# Shaping a minibinder against a DUF3887 protein

The target is a DUF3887 domain-containing protein from Roseobacteraceae, possibly one domain of it: MLRPKIYALSVALSVALFAPQVGMAQTNDTSSDAESAETDEAATQPLTIERRTNQRTSFNEGLAQFNEFIMQGQLGEAIAFLRPDIELGQDEIATLDAQLTELYSDVFTGQDTVRSESLKGGFRQEMLAYWTDKGEYFYVYVLMHSQNDSRRVLHIEYNTEFHSVFSLF

The starting binder has 78 residues: SLRERAIEALREAAREGAEQFVVALPDRLLSKEEVRALAKEVSEQAEREGMDDVKIVSAISKPDERGRPSVYFYLRNN

Predicted starting complex, target first:
Amino acid sequence: MLRPKIYALSVALSVALFAPQVGMAQTNDTSSDAESAETDEAATQPLTIERRTNQRTSFNEGLAQFNEFIMQGQLGEAIAFLRPDIELGQDEIATLDAQLTELYSDVFTGQDTVRSESLKGGFRQEMLAYWTDKGEYFYVYVLMHSQNDSRRVLHIEYNTEFHSVFSLF
Amino acid sequence: SLRERAIEALREAAREGAEQFVVALPDRLLSKEEVRALAKEVSEQAEREGMDDVKIVSAISKPDERGRPSVYFYLRNN
Repeated sequence: MLRPKIYALSVALSVALFAPQVGMAQTNDTSSDAESAETDEAATQPLTIERRTNQRTSFNEGLAQFNEFIMQGQLGEAIAFLRPDIELGQDEIATLDAQLTELYSDVFTGQDTVRSESLKGGFRQEMLAYWTDKGEYFYVYVLMHSQNDSRRVLHIEYNTEFHSVFSLF
Repeated sequence: SLRERAIEALREAAREGAEQFVVALPDRLLSKEEVRALAKEVSEQAEREGMDDVKIVSAISKPDERGRPSVYFYLRNN
């Protein structure tokens, strides 16, 4: 059973985009183009050392980054990224990463969202799936709450068994 | 060195309250074990310098937006 006990502590995943009164909000009818046009920011890459300062991450961007951690077998880093309030130490992160190495012979080669539910009151549930070329599967459940400008990941659970995660919905 | 560049980037990120920073790598991505070791070294140096207002939460080696090998560090600011 690969279900770590993650306490339901409040995590300020700072995805609060302040009202875009100083940003590019006046052009939001083209924001879908901007969302698909991430290449515009790539055009400004000059440095040997790059920084992103004071930029808030949307929940969808946070899930994309979470997926990248998992696809590289970095379970502990993925959890720490979404739940920094747990304050995982490097040894704890290494232990969590080792769970994936012990269970899966290869890195994951596929990923998809199995289920995504928007609930009342700003609650949202996500079920994510990952697989190897040998047909070995891994599943993650994420529960989050968005209220006003703040978003919190309330619970992360994972399992090798589809129904163990699917039944959390 | 890579460690020195990472700690300098962390100092800058801390001054700005940034949630992340990126360090370019010269020729290849790092393994997750190499990334963890680097994050540990940078965190220990930051602690020796008394940087209590920032903590590295997680890190990953992946190409940057231009395809260059990099390490992304994600931060918690207190």

The site is mainly helical, spanning target Gln65 to Asp97, with loops alongside. The binder meets it with its second and third strands and its second helix. All structures and binding effects here come from computation, not experiment.

## Trial 1: Arg36Tyr and Arg66Leu

Q: What happens with Arg36Tyr in the second helix and Arg66Leu in a loop?

A: The variant scores below the starting design. Arg36 forms salt bridges with target Glu77 and Asp97, whereas tyrosine rests against Gln90 in a shifted pose. Neither residue at binder position 66 makes steady contact, so losing a positive charge beside two acids is the likelier cause.

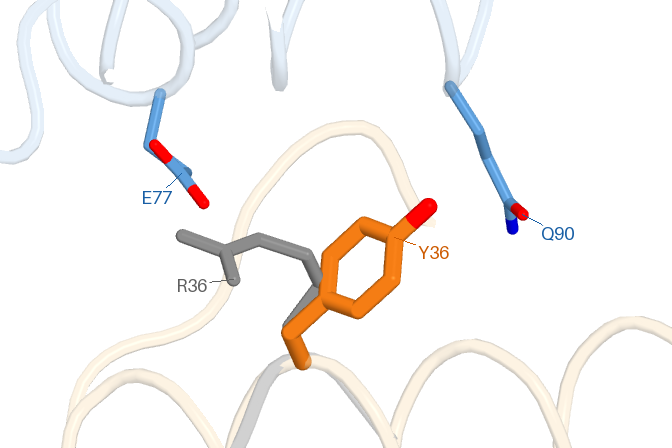
Arg36Tyr near target Glu77 and Gln90, overlaid with the old side chain gray, the new orange and target residues blue. Each close-up shows one of several predicted models, with close polar atoms joined by dashes; the description keeps to bonds found in a majority of the models.

## Trial 2: Asp64Asn and Glu65Val

Q: How do Asp64Asn and Glu65Val, which remove two neighboring negative charges, fare?

A: They come out about level with the running best and are not kept. Binder Glu65 sits near the like-charged target Glu50, which both new residues only graze. Binder Arg5 also picks up target Leu47, but relieving the apparent repulsion brings no net gain.

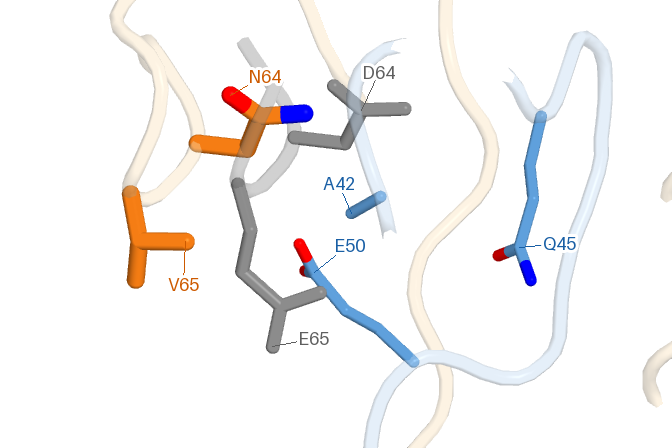
Asp64Asn and Glu65Val with target Ala42, Gln45 and Glu50.

## Trial 3: Glu19Asp and Lys32Arg

Q: What follows from Glu19Asp and Lys32Arg, both of which preserve charge?

A: This pair scores below the running best. In the second helix, Arg32 reproduces the lysine's hydrogen bonds to target Thr101 and the Gly73 backbone, and its packing against Gln74. Binder loop residue 19 only brushes the target either way. The pose moves, but these contacts do not explain the decline.

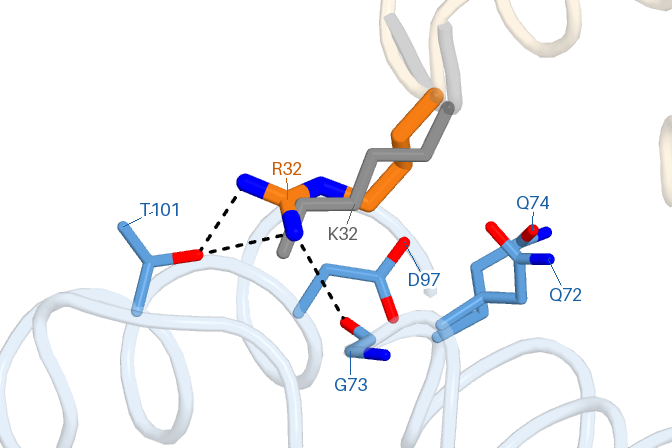
Lys32Arg overlaid near target Gly73, Gln74 and Thr101.

## Trial 4: Phe21Tyr and Arg76Ala

Q: How does the design respond to Phe21Tyr in the first strand and Arg76Ala in the third?

A: It roughly ties with the running best, which stays. Alanine gives up the arginine's salt bridge to target Glu87 and its packing on Pro84, while binder residue 21 remains marginal as the pose shifts. That salt bridge seems dispensable, unless the tyrosine compensates.

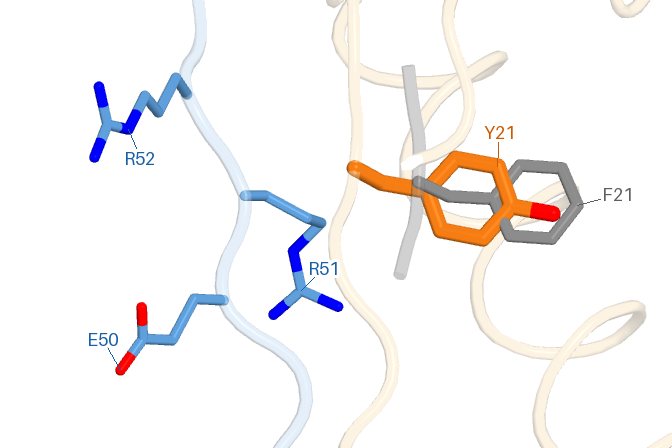
Phe21Tyr beside target Glu50, Arg51 and Arg52.

## Trial 5: Ala59Pro and Arg66Leu

Q: What about Ala59Pro in the second strand, together with Arg66Leu?

A: The result scores far below the running best, and no reliable binding arrangement emerges. Ala59 hydrogen-bonds through its backbone to target Gln74. Proline has no amide hydrogen and fits strands poorly, making it a stronger suspect than the change at binder position 66, which lacks steady contact.

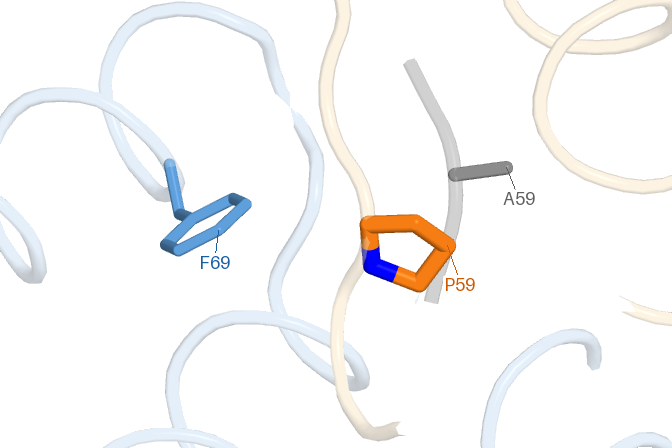
Ala59Pro near target Phe69.

## Trial 6: Lys62Glu and Tyr74Gln

Q: Where do the strand mutations Lys62Glu and Tyr74Gln leave the design?

A: They score far below the running best, with the binder's placement uncertain. Lys62 pairs with target Glu68, which a glutamate would probably repel. Binder Tyr74 covers target Phe69 and Phe81, and glutamine has no ring to do so. Both original residues also hydrogen-bond to target Gln65, so either loss could be responsible.

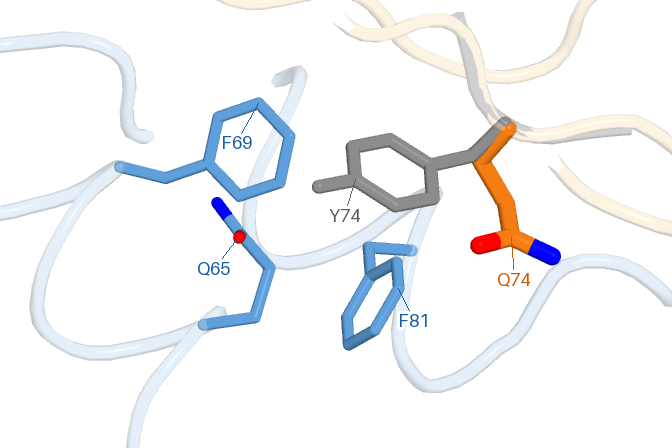
Tyr74Gln on the earlier pose, with target Gln65, Phe69 and Phe81.

## Trial 7: Tyr74Asp and Arg76Lys

Q: What comes of Tyr74Asp and Arg76Lys, both in the third strand?

A: The variant scores far below the running best and finds no convincing pose. Lysine retains the charge facing target Glu87, and even alanine is tolerated there in trial 4. Suspicion therefore falls on the aspartate, a short, charged group poorly suited to target Phe69 and Phe81.

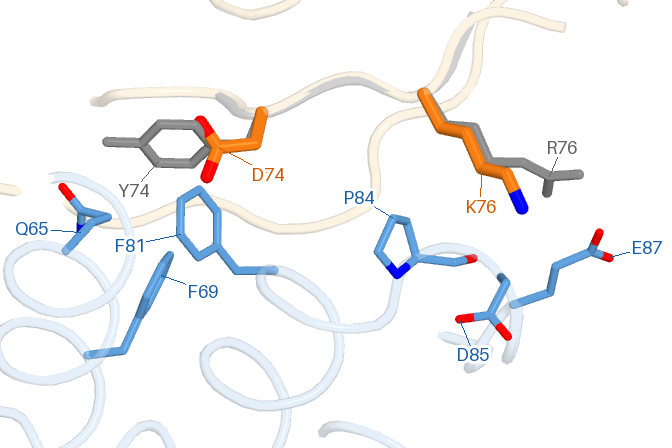
Tyr74Asp and Arg76Lys on the earlier pose, with target Phe69, Phe81 and Glu87.

## Trial 8: Ile60Leu and Arg76Tyr

Q: What do Ile60Leu and Arg76Tyr do on their two strands?

A: Together they score below the running best. Ile60 nestles against target Glu68, Phe69 and Gln72, but leucine keeps only Phe69. Tyr76 touches target Pro84 and Asp85, without the Glu87 salt bridge. As the pose shifts, binder Ala59 and Ser61 lose their backbone hydrogen bonds to target Gln74 and Gln72, suggesting that side-chain shape helps seat this strand.

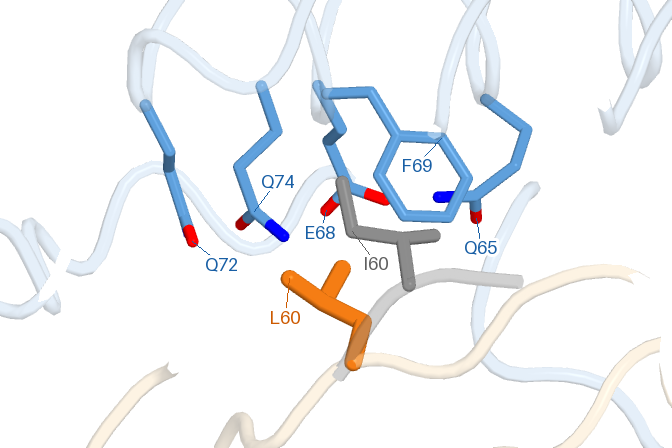
Ile60Leu with target Glu68, Phe69 and Gln72.

## Trial 9: Glu12Ser and Ser58Arg

Q: What is the effect of Glu12Ser in the first helix and Ser58Arg in the second strand?

A: The design scores far below the running best, with no dependable pose. Glu12 merely skims target Arg51, whereas Ser58 lies against Phe69 and Glu77. Arginine might complement that acid, but is probably too bulky for the space.

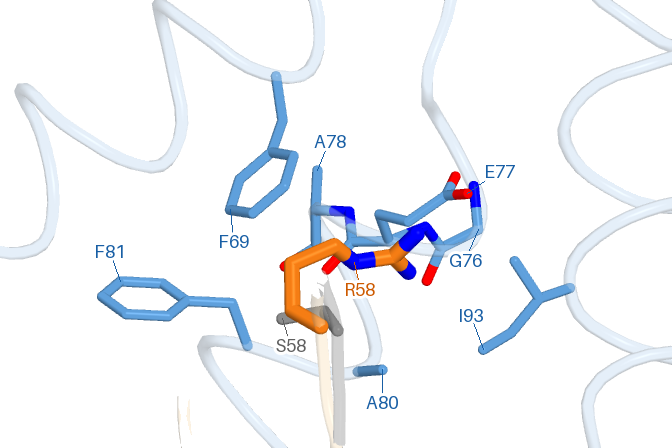
Ser58Arg on the earlier pose, among target Phe69, Glu77, Ala80 and Phe81.

## Trial 10: Arg36Phe and Ala59Pro

Q: How does Arg36Phe combine with Ala59Pro?

A: This combination scores far below the running best and cannot be placed with confidence. Phenylalanine cannot form salt bridges with target Glu77 and Asp97, and proline again threatens the backbone bond to Gln74. The proline, shared with trial 5, may be enough to account for this.

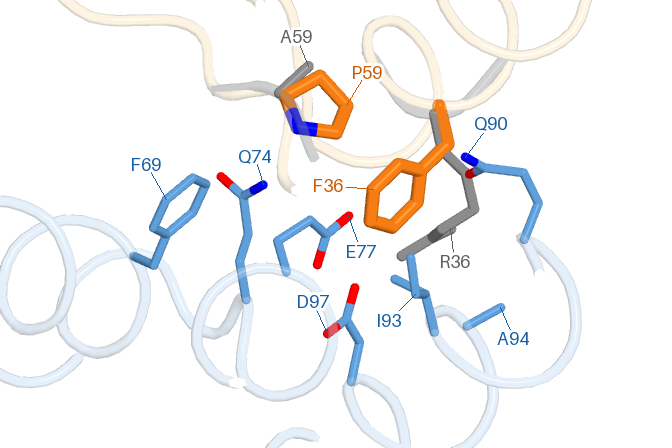
Arg36Phe and Ala59Pro on the earlier pose, with target Gln74, Glu77 and Asp97.

## Trial 11: Glu16Lys and Asn77His

Q: What happens with Glu16Lys in the first helix and Asn77His in the third strand?

A: The variant scores above the running best and replaces it, so both mutations carry forward. Glu16 grazes target Asn54, the lysine has no steady partner in this comparison, and binder position 77 has none before or after. The pose shifts, but direct contacts do not explain the gain.

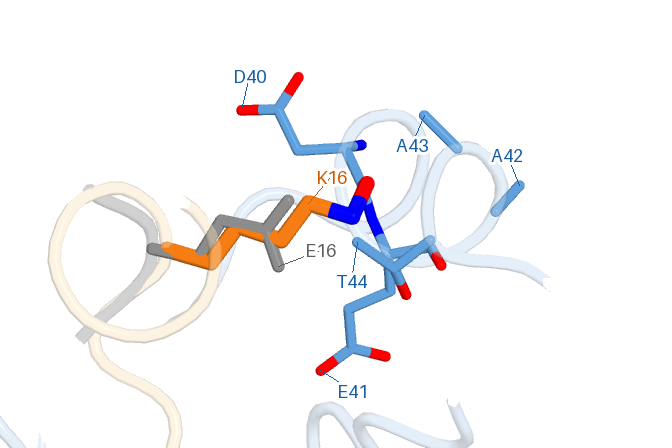
Glu16Lys overlaid near target Asp40, Glu41 and Thr44.

## Trial 12: Val23Ala and Ile60Val

Q: How do the smaller strand side chains of Val23Ala and Ile60Val fare?

A: They score far below the new running best, leaving no trustworthy pose. Val23 leans on target Leu47, and Ile60 on Glu68, Phe69 and Gln72. Trimming both plausibly leaves gaps in the packing, though their effects cannot be separated.

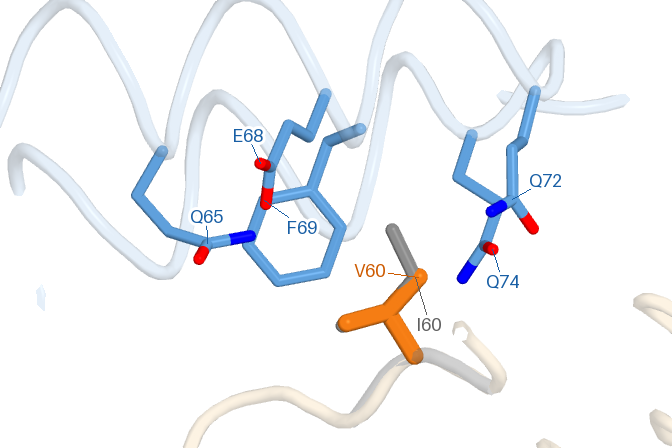
Ile60Val on the earlier pose, with target Glu68, Phe69 and Gln72.

## Trial 13: Val22Ser and Lys32Leu

Q: What follows from Val22Ser in the first strand and Lys32Leu in the second helix?

A: The pair scores below the running best. In a shifted pose, Ser22 gains a backbone hydrogen bond with target Thr48. Leu32 lies against target Gln74 and Asp97 but loses the lysine's bonds to Gly73 and Thr101. A greasy side chain beside an acid may be unfavorable, though either mutation could be the cause.

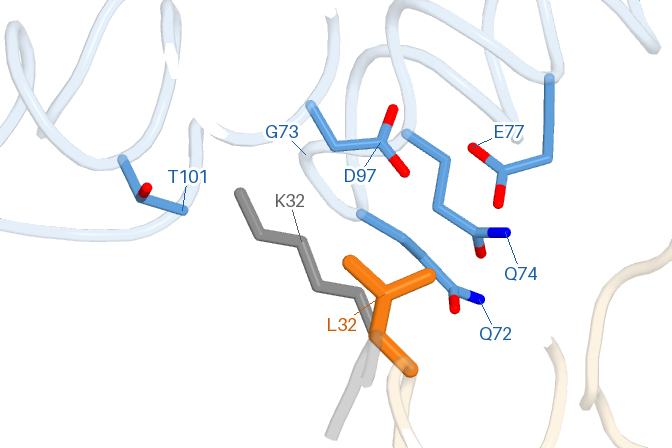
Lys32Leu with target Gly73, Gln74, Asp97 and Thr101.

## Trial 14: Ala18Ile and Ala24Gly

Q: What about Ala18Ile in a loop and Ala24Gly in the first strand?

A: This variant scores below the running best. The pose moves, binder residue 18 loses a faint touch on target Ile49, and Gly24 grazes Thr44. Such slight contacts explain little, although glycine may loosen the strand.

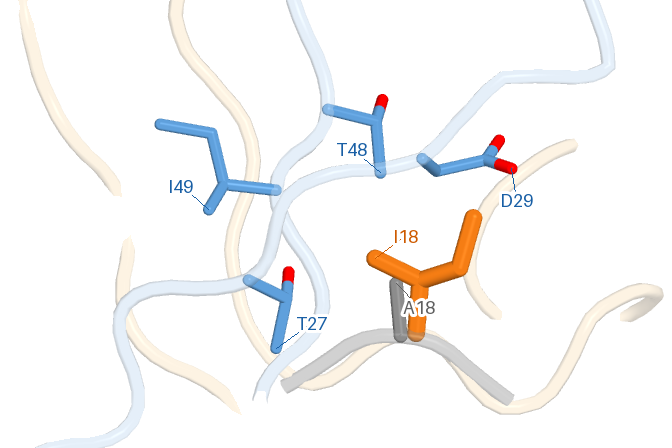
Ala18Ile overlaid near target Thr27, Thr48 and Ile49.

## Trial 15: Gln20Lys and Asp27Asn

Q: How does the design respond to Gln20Lys in the first strand and Asp27Asn in a loop?

A: It scores above the running best, and both mutations are kept. Neither new residue holds a steady contact, but the pose shifts and binder Lys40 now meets target Gln90. Added positive charge may suit this acidic target, though the contacts do not establish that.

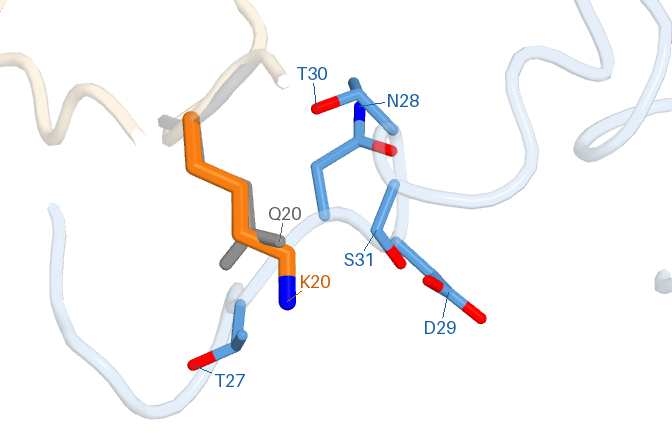
Gln20Lys overlaid near target Thr27, Asn28 and Asp29.

## Trial 16: Lys16Glu and Lys32Pro

Q: What comes of Lys16Glu, which restores the original residue, alongside Lys32Pro?

A: The variant scores above the running best and takes its place. Binder Lys16, by now resting on target Glu35, gives way to a glutamate whose backbone hydrogen-bonds to Thr30 as the pose shifts. Pro32 fits against target Gln72 and Gln74, giving up the bonds to Gly73 and Thr101. Those bonds thus appear optional, and a compact ring may suit this spot, but neither mutation is tested alone.

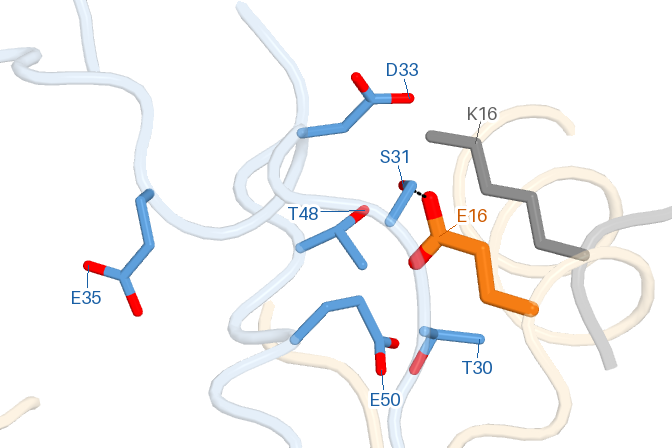
Lys16Glu with target Thr30, Asp33 and Glu35.

## The resulting design

The overall best carries Gln20Lys, Asp27Asn, Lys32Pro and Asn77His: SLRERAIEALREAAREGAEKFVVALPNRLLSPEEVRALAKEVSEQAEREGMDDVKIVSAISKPDERGRPSVYFYLRHN

It scores far above the start, and its predicted interface is confident.

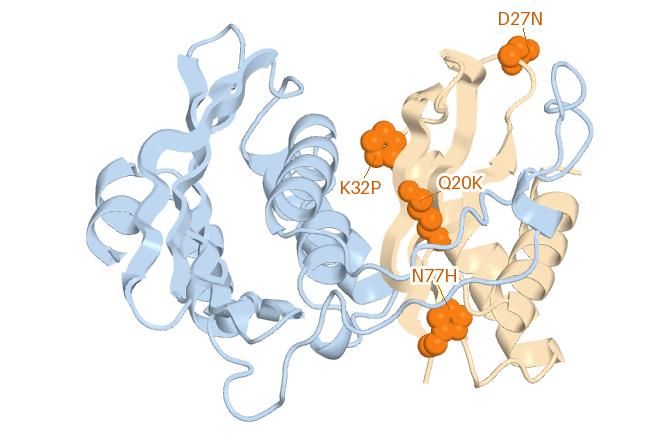
The final complex, with the target pale blue, the binder pale orange and changed side chains as orange spheres.

## What this target wants from a binder

The predictions favor a closely seated second strand: Val57 against target Ala80 and Pro84, a small residue at 58, isoleucine at 60 against Phe69, and backbone bonds from Ala59 and Ser61 to target Gln74 and Gln72. They also favor binder Tyr74 over the target's two phenylalanines, Lys62 beside target Glu68, and Arg36 beside target Asp97. Binder Arg76 looks less essential, and proline is compatible with position 32.

Since the mutations come in pairs, the cautions are inferences: avoid proline at binder position 59, bulk at 58, reshaping Ile60, replacing the ring at 74 with a small polar group, and removing the positive charges at 36 and 62.